# Mutating an antibody against a RanBP2-type domain-containing protein

The surface this antibody covers combines β-strands, neighbouring loops, a short helical stretch and the target's N-terminus, with aromatic side chains lying among charged and polar ones. The target is a RanBP2-type domain-containing protein from Glaciecola, and the binder is an Fv, a pair of heavy and light variable domains.

Target sequence: MQRFFRHHDRFHVYQVKSILDDAGIPCFVKNELVQGAIGEIPPMDSEPEIWLQDSEWQSKAQKILDSFYQEQAAISADNKNDWACAHCGQMNEFQFAICWKCQEPRVKDTGQS

Starting design: VH: QITLKESGPTLVKPTQTLTLTCTFSGFSFSADGLWISWIRQPPGKALEWLASIFWDDYKSYNPSLKSRLTVTKDTSKNQVVLTMTNMDPVDTATYYCARGYQPVFDYWGQGTLVTVSS VL: DIQMTQSPSSLSTSVGDRVTITCRASQDILDNLAWYQQKPGKAPKLLIYDAKKLQSGVASRFSGSGSGTDFTFTISSLQPEDVATYFCQQFSTDPLTFGQGTKLEIK

Co-folded model of the target and the binder:
Amino acid sequence: MQRFFRHHDRFHVYQVKSILDDAGIPCFVKNELVQGAIGEIPPMDSEPEIWLQDSEWQSKAQKILDSFYQEQAAISADNKNDWACAHCGQMNEFQFAICWKCQEPRVKDTGQS
Amino acid sequence: QITLKESGPTLVKPTQTLTLTCTFSGFSFSADGLWISWIRQPPGKALEWLASIFWDDYKSYNPSLKSRLTVTKDTSKNQVVLTMTNMDPVDTATYYCARGYQPVFDYWGQGTLVTVSS
Amino acid sequence: DIQMTQSPSSLSTSVGDRVTITCRASQDILDNLAWYQQKPGKAPKLLIYDAKKLQSGVASRFSGSGSGTDFTFTISSLQPEDVATYFCQQFSTDPLTFGQGTKLEIK
């Protein structure tokens, strides 16, 4: 097992989960609310995470995620609020608070979502 | 009430194959993020993770032991089975099955001591 | 593989004392650490997960702290029923690995 992906936007986490599932990558979402349905309910936690069922999948999962973000950056080239990562130079859509390639946060206030 | 119980031989000769069965109850092995693992503890030593099997039938093995291990499940019988080949005296340990849910082992079986001697 | 090193290996103290046990990971594991209690002849019992979160049904005198490589497990006031071996486990990456344990005894 290995933590692979964390994000504050639940919809984005499940979008990434779907991409990994389509590629046949064994993974699950850590969700404190679901744990209670099988046993005891834990306290609510801050951010959902994607966990790989085996760490051997890390490199393939990362390449798939990188390819997805590169495709999304190309599609949203017409988006007025897109931003370039100050750390790695990768173009990101305005709805991303963290650079998808290097996972560094957007330095401007407009990227806090 | 969630329970797990290990069963199988308590004495095995060197080179033989060990087969252990984990019988569980109180939950369905179908929810996302559920997994069952085999973990062993040699007398007076640290616990060692052996293998995991997930709700979706994915299997993960400790790389140092992978060639000797097979884990399978039968969800209709609420059972997970571990097979370990070519047993040696150094494999003498208490063997546990444990349920993992969203990467924590929240329930453990009582364990079964397996002694490997000629 | 991530090595988990506990300190001390054994500890003898009095009822009511504060107990502190440390666990060090050989590399950064963020908060992916659990603490277990194991009494002689019994299965391990989960006490703390995600470094600091108390498992349901576990007494509030147990707590955990730390992140990265250095982690601490604390019993605020030792009770007679707390005589056990305590060990940490990392869940950061495979293979899953455990600390060697700390045997806790009452003087």
């Amino acid at each position: 097992m290995q933590r692979f992906f964390r994000h504050h936007d639940r919809f984005h986490v499940y979008q990434v989960k779907s991409i990994l599932d389509d590629a046949g990558i064994p993974c699950f979402v850590k969700n404190e609310l679901v744990q209670g349905a099988i046993g005891e309910i834990p306290p609510m936690d801050s951010e959902p995470e994607i966990w790989l069922q085996d760490s051997e999948w890390q490199s393939k999962a990362q390449k798939i995620l990188d390819s997805f973000y590169q495709e999304q950056a190309a599609i949203s080239a017409d988006n007025k609020n897109d931003w370039a990562c100050a750390h790695c130079g990768q173009m990101n859509e305005f709805q991303f608070a963290i650079c998808w390639k290097c996972q560094e946060p957007r330095v401007k206030d407009t990227g806090q979502s | 009430q969630i329970t797990l119980k290990e069963s199988g031989p308590t004495l095995v000769k060197p080179t033989q194959t060990l087969t252990l069965t984990c019988t569980f109850s109180g939950f369905s092995f179908s929810a996302d993020g559920l997994w069952i693992s085999w973990i062993r503890q040699p007398p007076g030593k640290a616990l060692e993770w052996l293998a995991s099997i997930f709700w979706d039938d994915y299997k993960s093995y400790n790389p140092s032991l992978k060639s000797r291990l097979t884990v399978t499940k039968d969800t209709s019988k609420n059972q997970v089975v571990l097979t370990m080949t070519n047993m040696d005296p150094v494999d003498t340990a208490t063997y546990y099955c444990a349920r993992g849910y969203q990467p924590v082992f929240d329930y453990w079986g009582q364990g079964t001591l397996v002694t490997v001697s000629s | 593989d991530i090595q988990m090193t506990q300190s001390p290996s054994s500890l003898s103290t009095s009822v009511g004392d504060r107990v502190t046990i440390t666990c060090r990971a050989s590399q950064d594991i963020l908060d992916n650490l659990a603490w277990y209690q194991q009494k002689p002849g019994k299965a391990p019992k989960l006490l703390i997960y995600d470094a600091k979160k108390l498992q349901s049904g576990v007494a509030s005198r147990f707590s955990g702290s730390g992140s990265g490589t250095d982690f601490t497990f604390t019993i605020s006031s030792l009770q007679p029923e707390d005589v056990a071996t305590y060990f940490c486990q990392q869940f950061s990456t495979d293979p899953l690995t455990f600390g060697q344990g700390t045997k806790l005894e009452i003087k």

All structures and outcomes here are computed, and none is confirmed by experiment. Binder residues carry H: or L: for the heavy or light chain, and target residues have no prefix. Numbering is sequential along each chain and follows no antibody scheme. Each variant is made from, and compared with, the best design so far, called the parent sequence.

## L to D at position L:30

According to the prediction, this mutation makes the binder better at holding the target. In CDR-L1, L:L30 only grazes R3, whereas L:D30 forms salt bridges with R3 and R6. A carboxylate probably suits this pair of arginines better than a hydrocarbon does. The mutation joins the parent sequence.

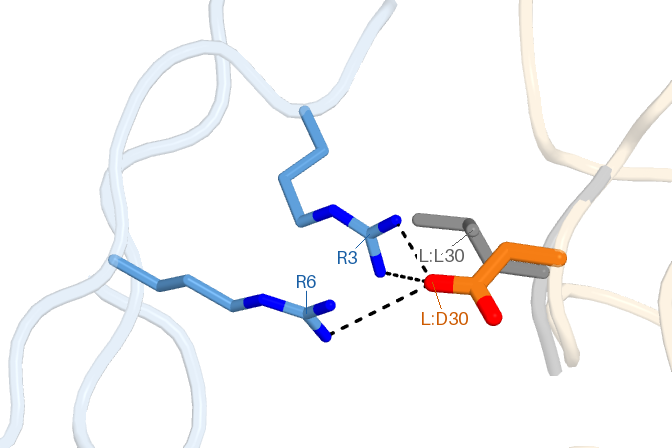
L to D at position L:30 beside R3 and R6, with the old side chain gray, the new one orange and target residues blue. Only one of the repeated predictions is pictured each time, with dashes for its possible hydrogen bonds; the description keeps to bonds found in a majority of the models.

## Y to W at position H:58 and Q to E at position H:102

Against the parent sequence, this variant ranks lower for predicted binding. In CDR-H2, H:W58 still rests against P26, Q53, D54 and W57, but loses the tyrosine's hydrogen bonds to D54, E56 and W57. In CDR-H3, H:E102 loses the glutamine's bond to the E32 backbone. Either loss could matter, and this variant cannot separate them.

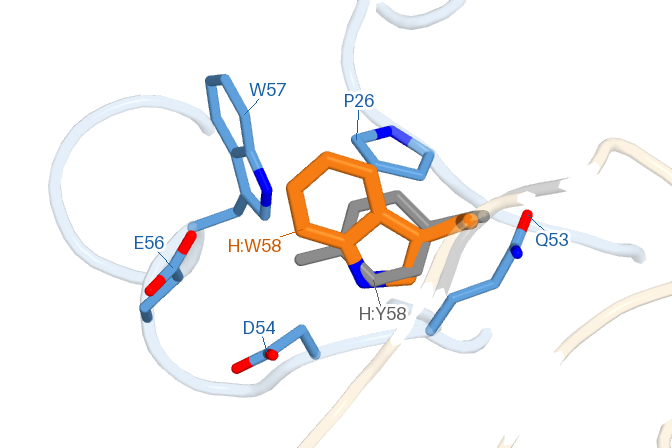
Y to W at position H:58, with P26, Q53, D54, E56 and W57.

## W to F at position H:35 and W to I at position H:55

Following these mutations, the modelled complex is about equally stable. H:F35 in CDR-H1 keeps the contact with M1, while H:I55 in CDR-H2 gives up F28 and Q53. H:D32 and H:F54 now meet F28, which may compensate. The parent sequence stays unchanged.

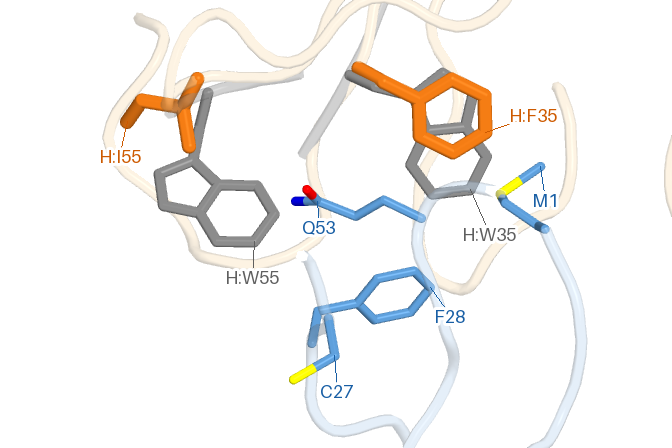
W to F at position H:35 and W to I at position H:55, with M1, C27, F28 and Q53.

## N to L at position L:32

With this mutation, the predicted association seems to hold. L:N32 in CDR-L1 lies against W51, and leucine keeps that contact while also leaning on R3. An amide appears dispensable here, but the extra packing brings no evident gain and the mutation is not kept.

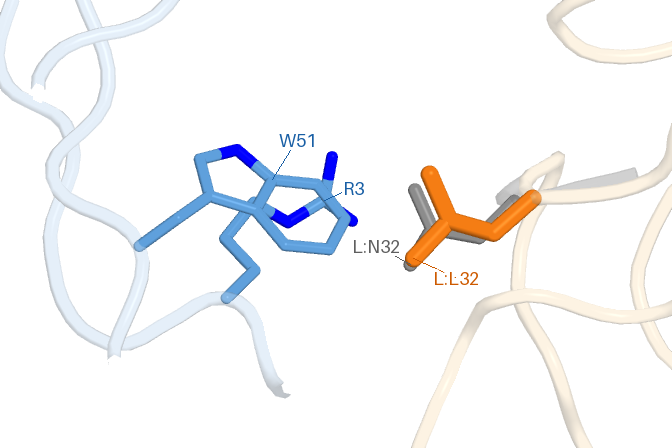
N to L at position L:32, with R3 and W51.

## W to I at position H:35

This mutation is predicted to make the binder worse at holding the target. Isoleucine still touches M1, but H:Q102 loses its bond to the N31 backbone, H:P103 leaves K30, and H:Y58 loses its bond to D54. Since phenylalanine is tolerated in the earlier pair, an aromatic ring here may help support the surrounding loops.

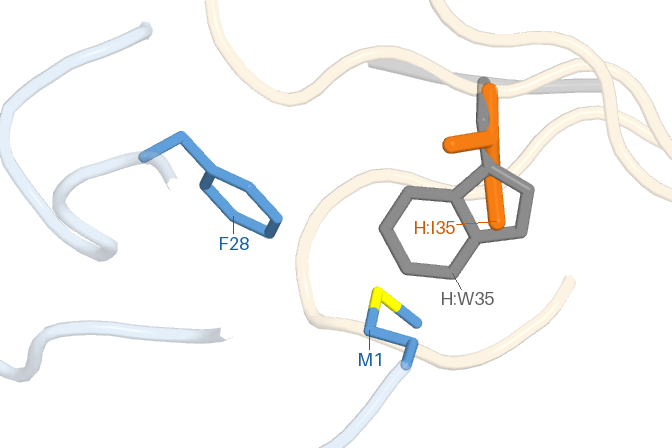
W to I at position H:35, with M1 and F28.

## F to D at position H:54

Benchmarked against the parent sequence, this variant ranks far lower for computed binding. H:F54 in CDR-H2 covers M1 and Q53, whereas aspartate offers only a hydrogen bond to Q53. Nearby, H:D56 and H:S60 lose their bonds to Q53 and D54, respectively. The new polar contact apparently cannot replace the ring's packing.

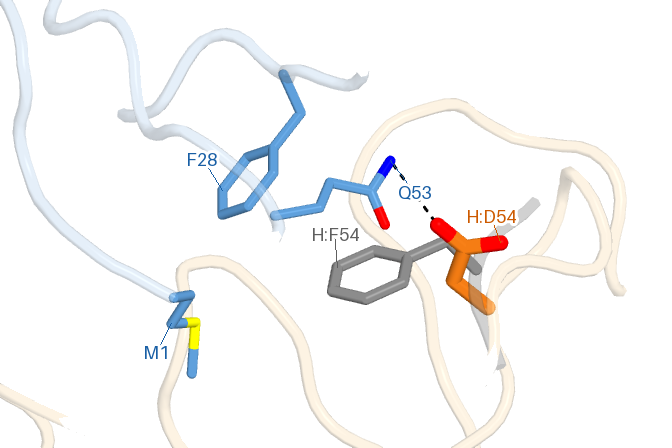
F to D at position H:54, with M1, F28 and Q53.

## F to D at position L:91

Following this mutation, the complex is predicted to be far less stable. L:F91 in CDR-L3 sits against W51. The variant cannot be placed reliably on the target, so its contacts are unknown, but burying a charge beside a tryptophan would plausibly be costly.

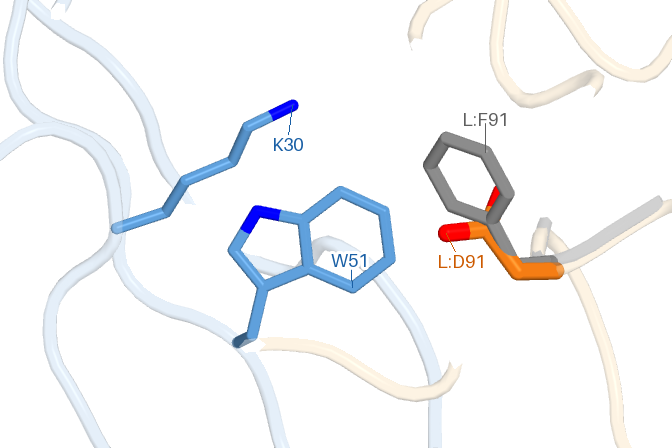
F to D at position L:91, overlaid on the parent's pose, with K30 and W51.

## Y to Q at position H:107

With this mutation, the modelled association seems to deteriorate. H:Y107 in CDR-H3 only brushes G39, and glutamine makes no lasting contact. H:Y58 also loses its bond to D54, but the local contacts do not explain the result.

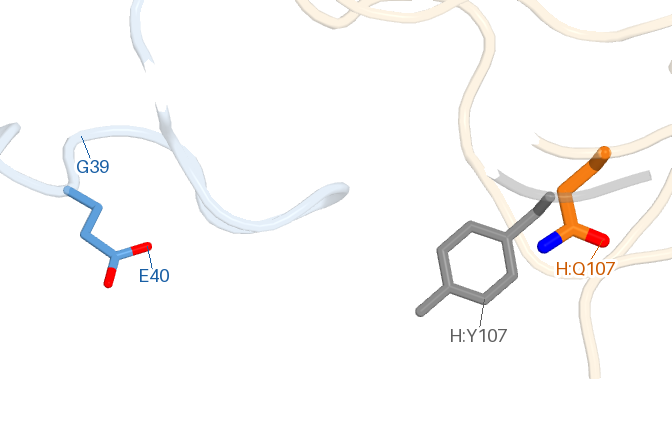
Y to Q at position H:107, with G39 and E40.

## Q to E at position H:102

According to the prediction, this mutation alone makes the binder far worse at holding the target. Glutamate keeps the contacts with K30 and the N31 backbone but again loses the E32 backbone. The binder shifts, and H:Y58 loses its bond to D54 and its packing against W57. Glutamine's side chain can donate hydrogen bonds and a carboxylate cannot, which may explain the decline in both variants carrying H:E102.

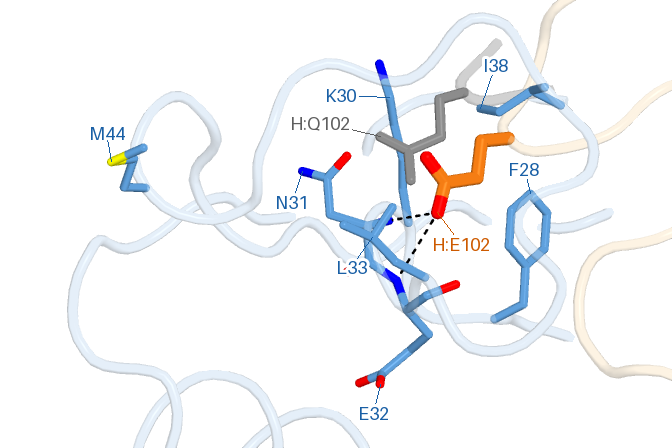
Q to E at position H:102, with target residues including K30, N31 and E32.

## G to T at position H:33 and T to S at position L:93

This variant ranks about level with the parent sequence for predicted binding. In CDR-H1, threonine loses the glycine's faint contact with F28. In CDR-L3, serine still skims M1 and S55 but no longer Q2. Both positions look peripheral, and neither mutation is kept.

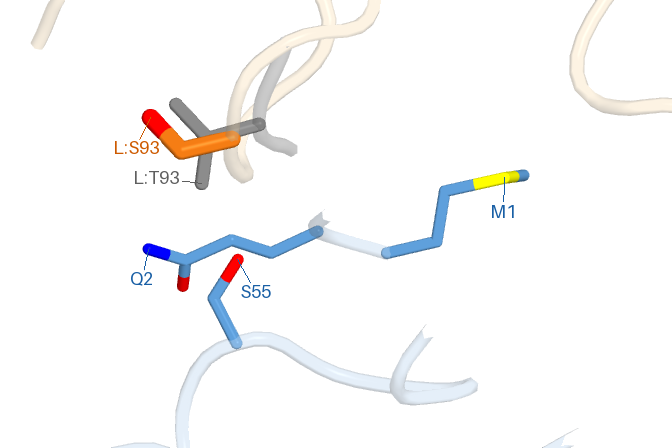
T to S at position L:93, with M1, Q2 and S55.

## Y to R at position H:107

Following this mutation, the computed complex is less stable. Arginine finds no steady partner in place of the tyrosine's light touch on G39, and the binder sits differently. As glutamine also fares worse, the tyrosine may help shape the antibody itself.

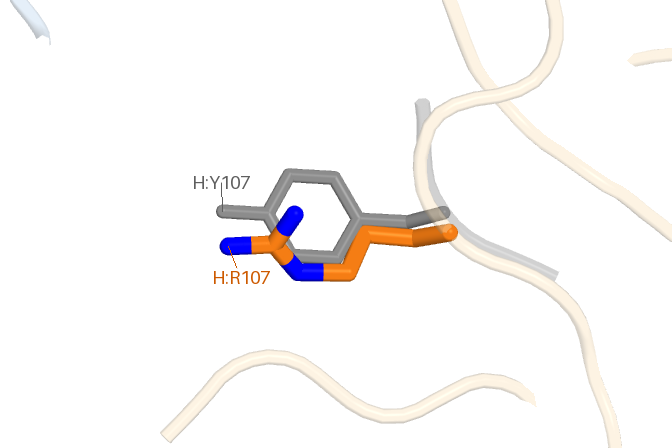
Y to R at position H:107, with the parent overlaid on the variant's pose and no target residue near enough to draw.

## D to Y at position L:94

With this mutation, the predicted association seems to weaken. L:D94 in CDR-L3 lies close to the like-charged D54, but it hydrogen-bonds to the M1 backbone and to both backbone and side chain of S55. Tyrosine rests on M1 and D54 without those bonds, which are probably worth more than relief from the repulsion.

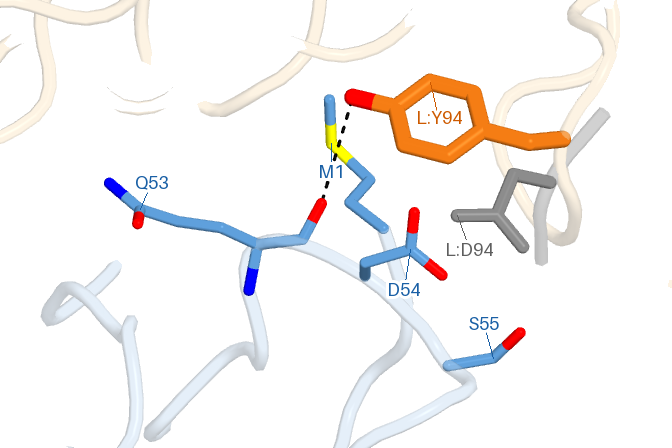
D to Y at position L:94, with M1, Q53, D54 and S55.

## K to R at position L:53

This mutation is predicted to improve the binder's hold on the target. L:K53 in CDR-L2 has no consistent partner, while arginine lies against P43 and forms a salt bridge with D45, perhaps through its longer reach. Elsewhere, H:Y101 gains contact with G39, and L:Y49 and L:S56 with E40. The mutation joins the parent sequence.

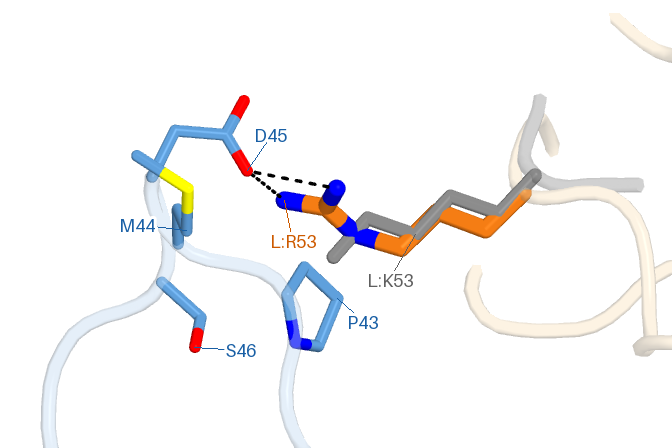
K to R at position L:53, with P43, M44, D45 and S46.

## D to L at position H:32 and D to W at position L:31

Compared with the updated parent sequence, this variant ranks far lower for predicted binding. H:D32 in CDR-H1 scarcely reaches V34, while L:D31 in CDR-L1 forms a salt bridge with R3. Losing that bridge is a plausible cause, but the variant's placement is uncertain and neither mutation is tested alone.

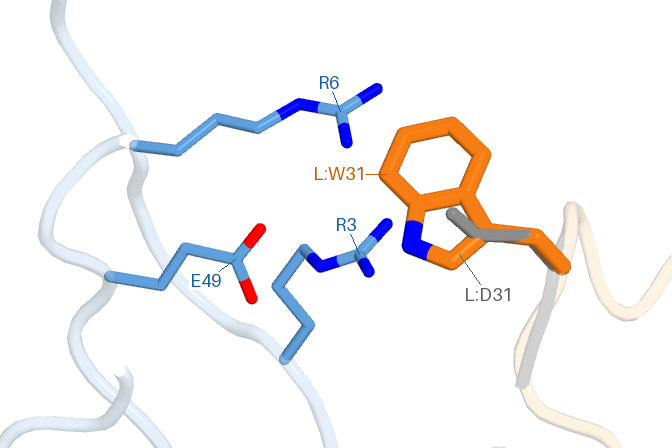
D to W at position L:31, overlaid on the parent's pose, with R3, R6 and E49.

## W to F at position H:35 and N to A at position L:32

Following these mutations, the modelled complex is more stable. H:F35 stays against M1, while L:A32 gives up the asparagine's hydrogen bond to R3 and most of its contact with W51. L:L96 now meets M1, and L:D94 gains a backbone-to-backbone bond with it. Smaller side chains may let the N-terminus settle closer, although neither mutation can take the credit alone. Both are kept.

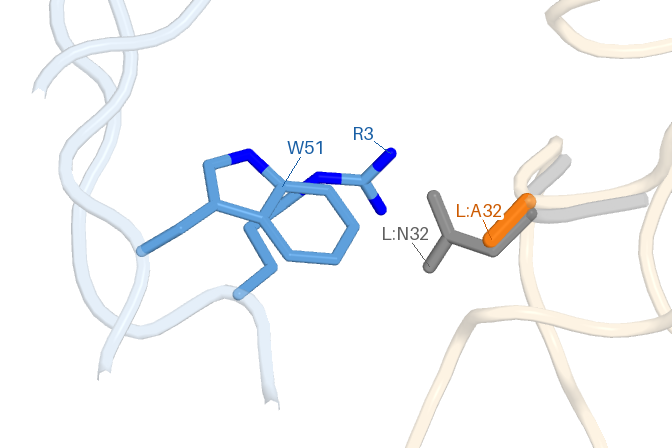
N to A at position L:32, with R3 and W51.

## What this target wants from a binder

The best design carries L:D30, L:A32, L:R53 and H:F35. It ranks far above the start for predicted binding, and its interface is modelled with confidence.

Final design: VH: QITLKESGPTLVKPTQTLTLTCTFSGFSFSADGLFISWIRQPPGKALEWLASIFWDDYKSYNPSLKSRLTVTKDTSKNQVVLTMTNMDPVDTATYYCARGYQPVFDYWGQGTLVTVSS VL: DIQMTQSPSSLSTSVGDRVTITCRASQDIDDALAWYQQKPGKAPKLLIYDAKRLQSGVASRFSGSGSGTDFTFTISSLQPEDVATYFCQQFSTDPLTFGQGTKLEIK

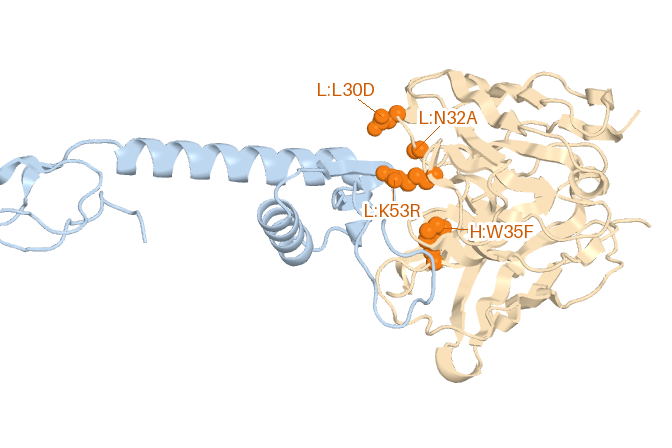
The final complex, with the target pale blue, the binder pale orange and side chains that differ from the start as orange spheres.

The predictions favor complementary charges on the light chain: acids at L:30 and probably L:31 facing the R3 and R6 patch, and arginine at L:53 facing D45. Around M1 and W51, they favor aromatic rings at H:35, H:54 and L:91, with phenylalanine at H:35 paired with a small L:32.

They also favor keeping the hydrogen bonds of H:Q102 and L:D94. H:Y58 and H:P103 make broad contacts too, though neither is tested alone.

The changes to avoid are acids at H:54, L:91 or H:102, isoleucine at H:35, and tyrosine at L:94. H:Y107 is best left in place despite its slight contact with the target.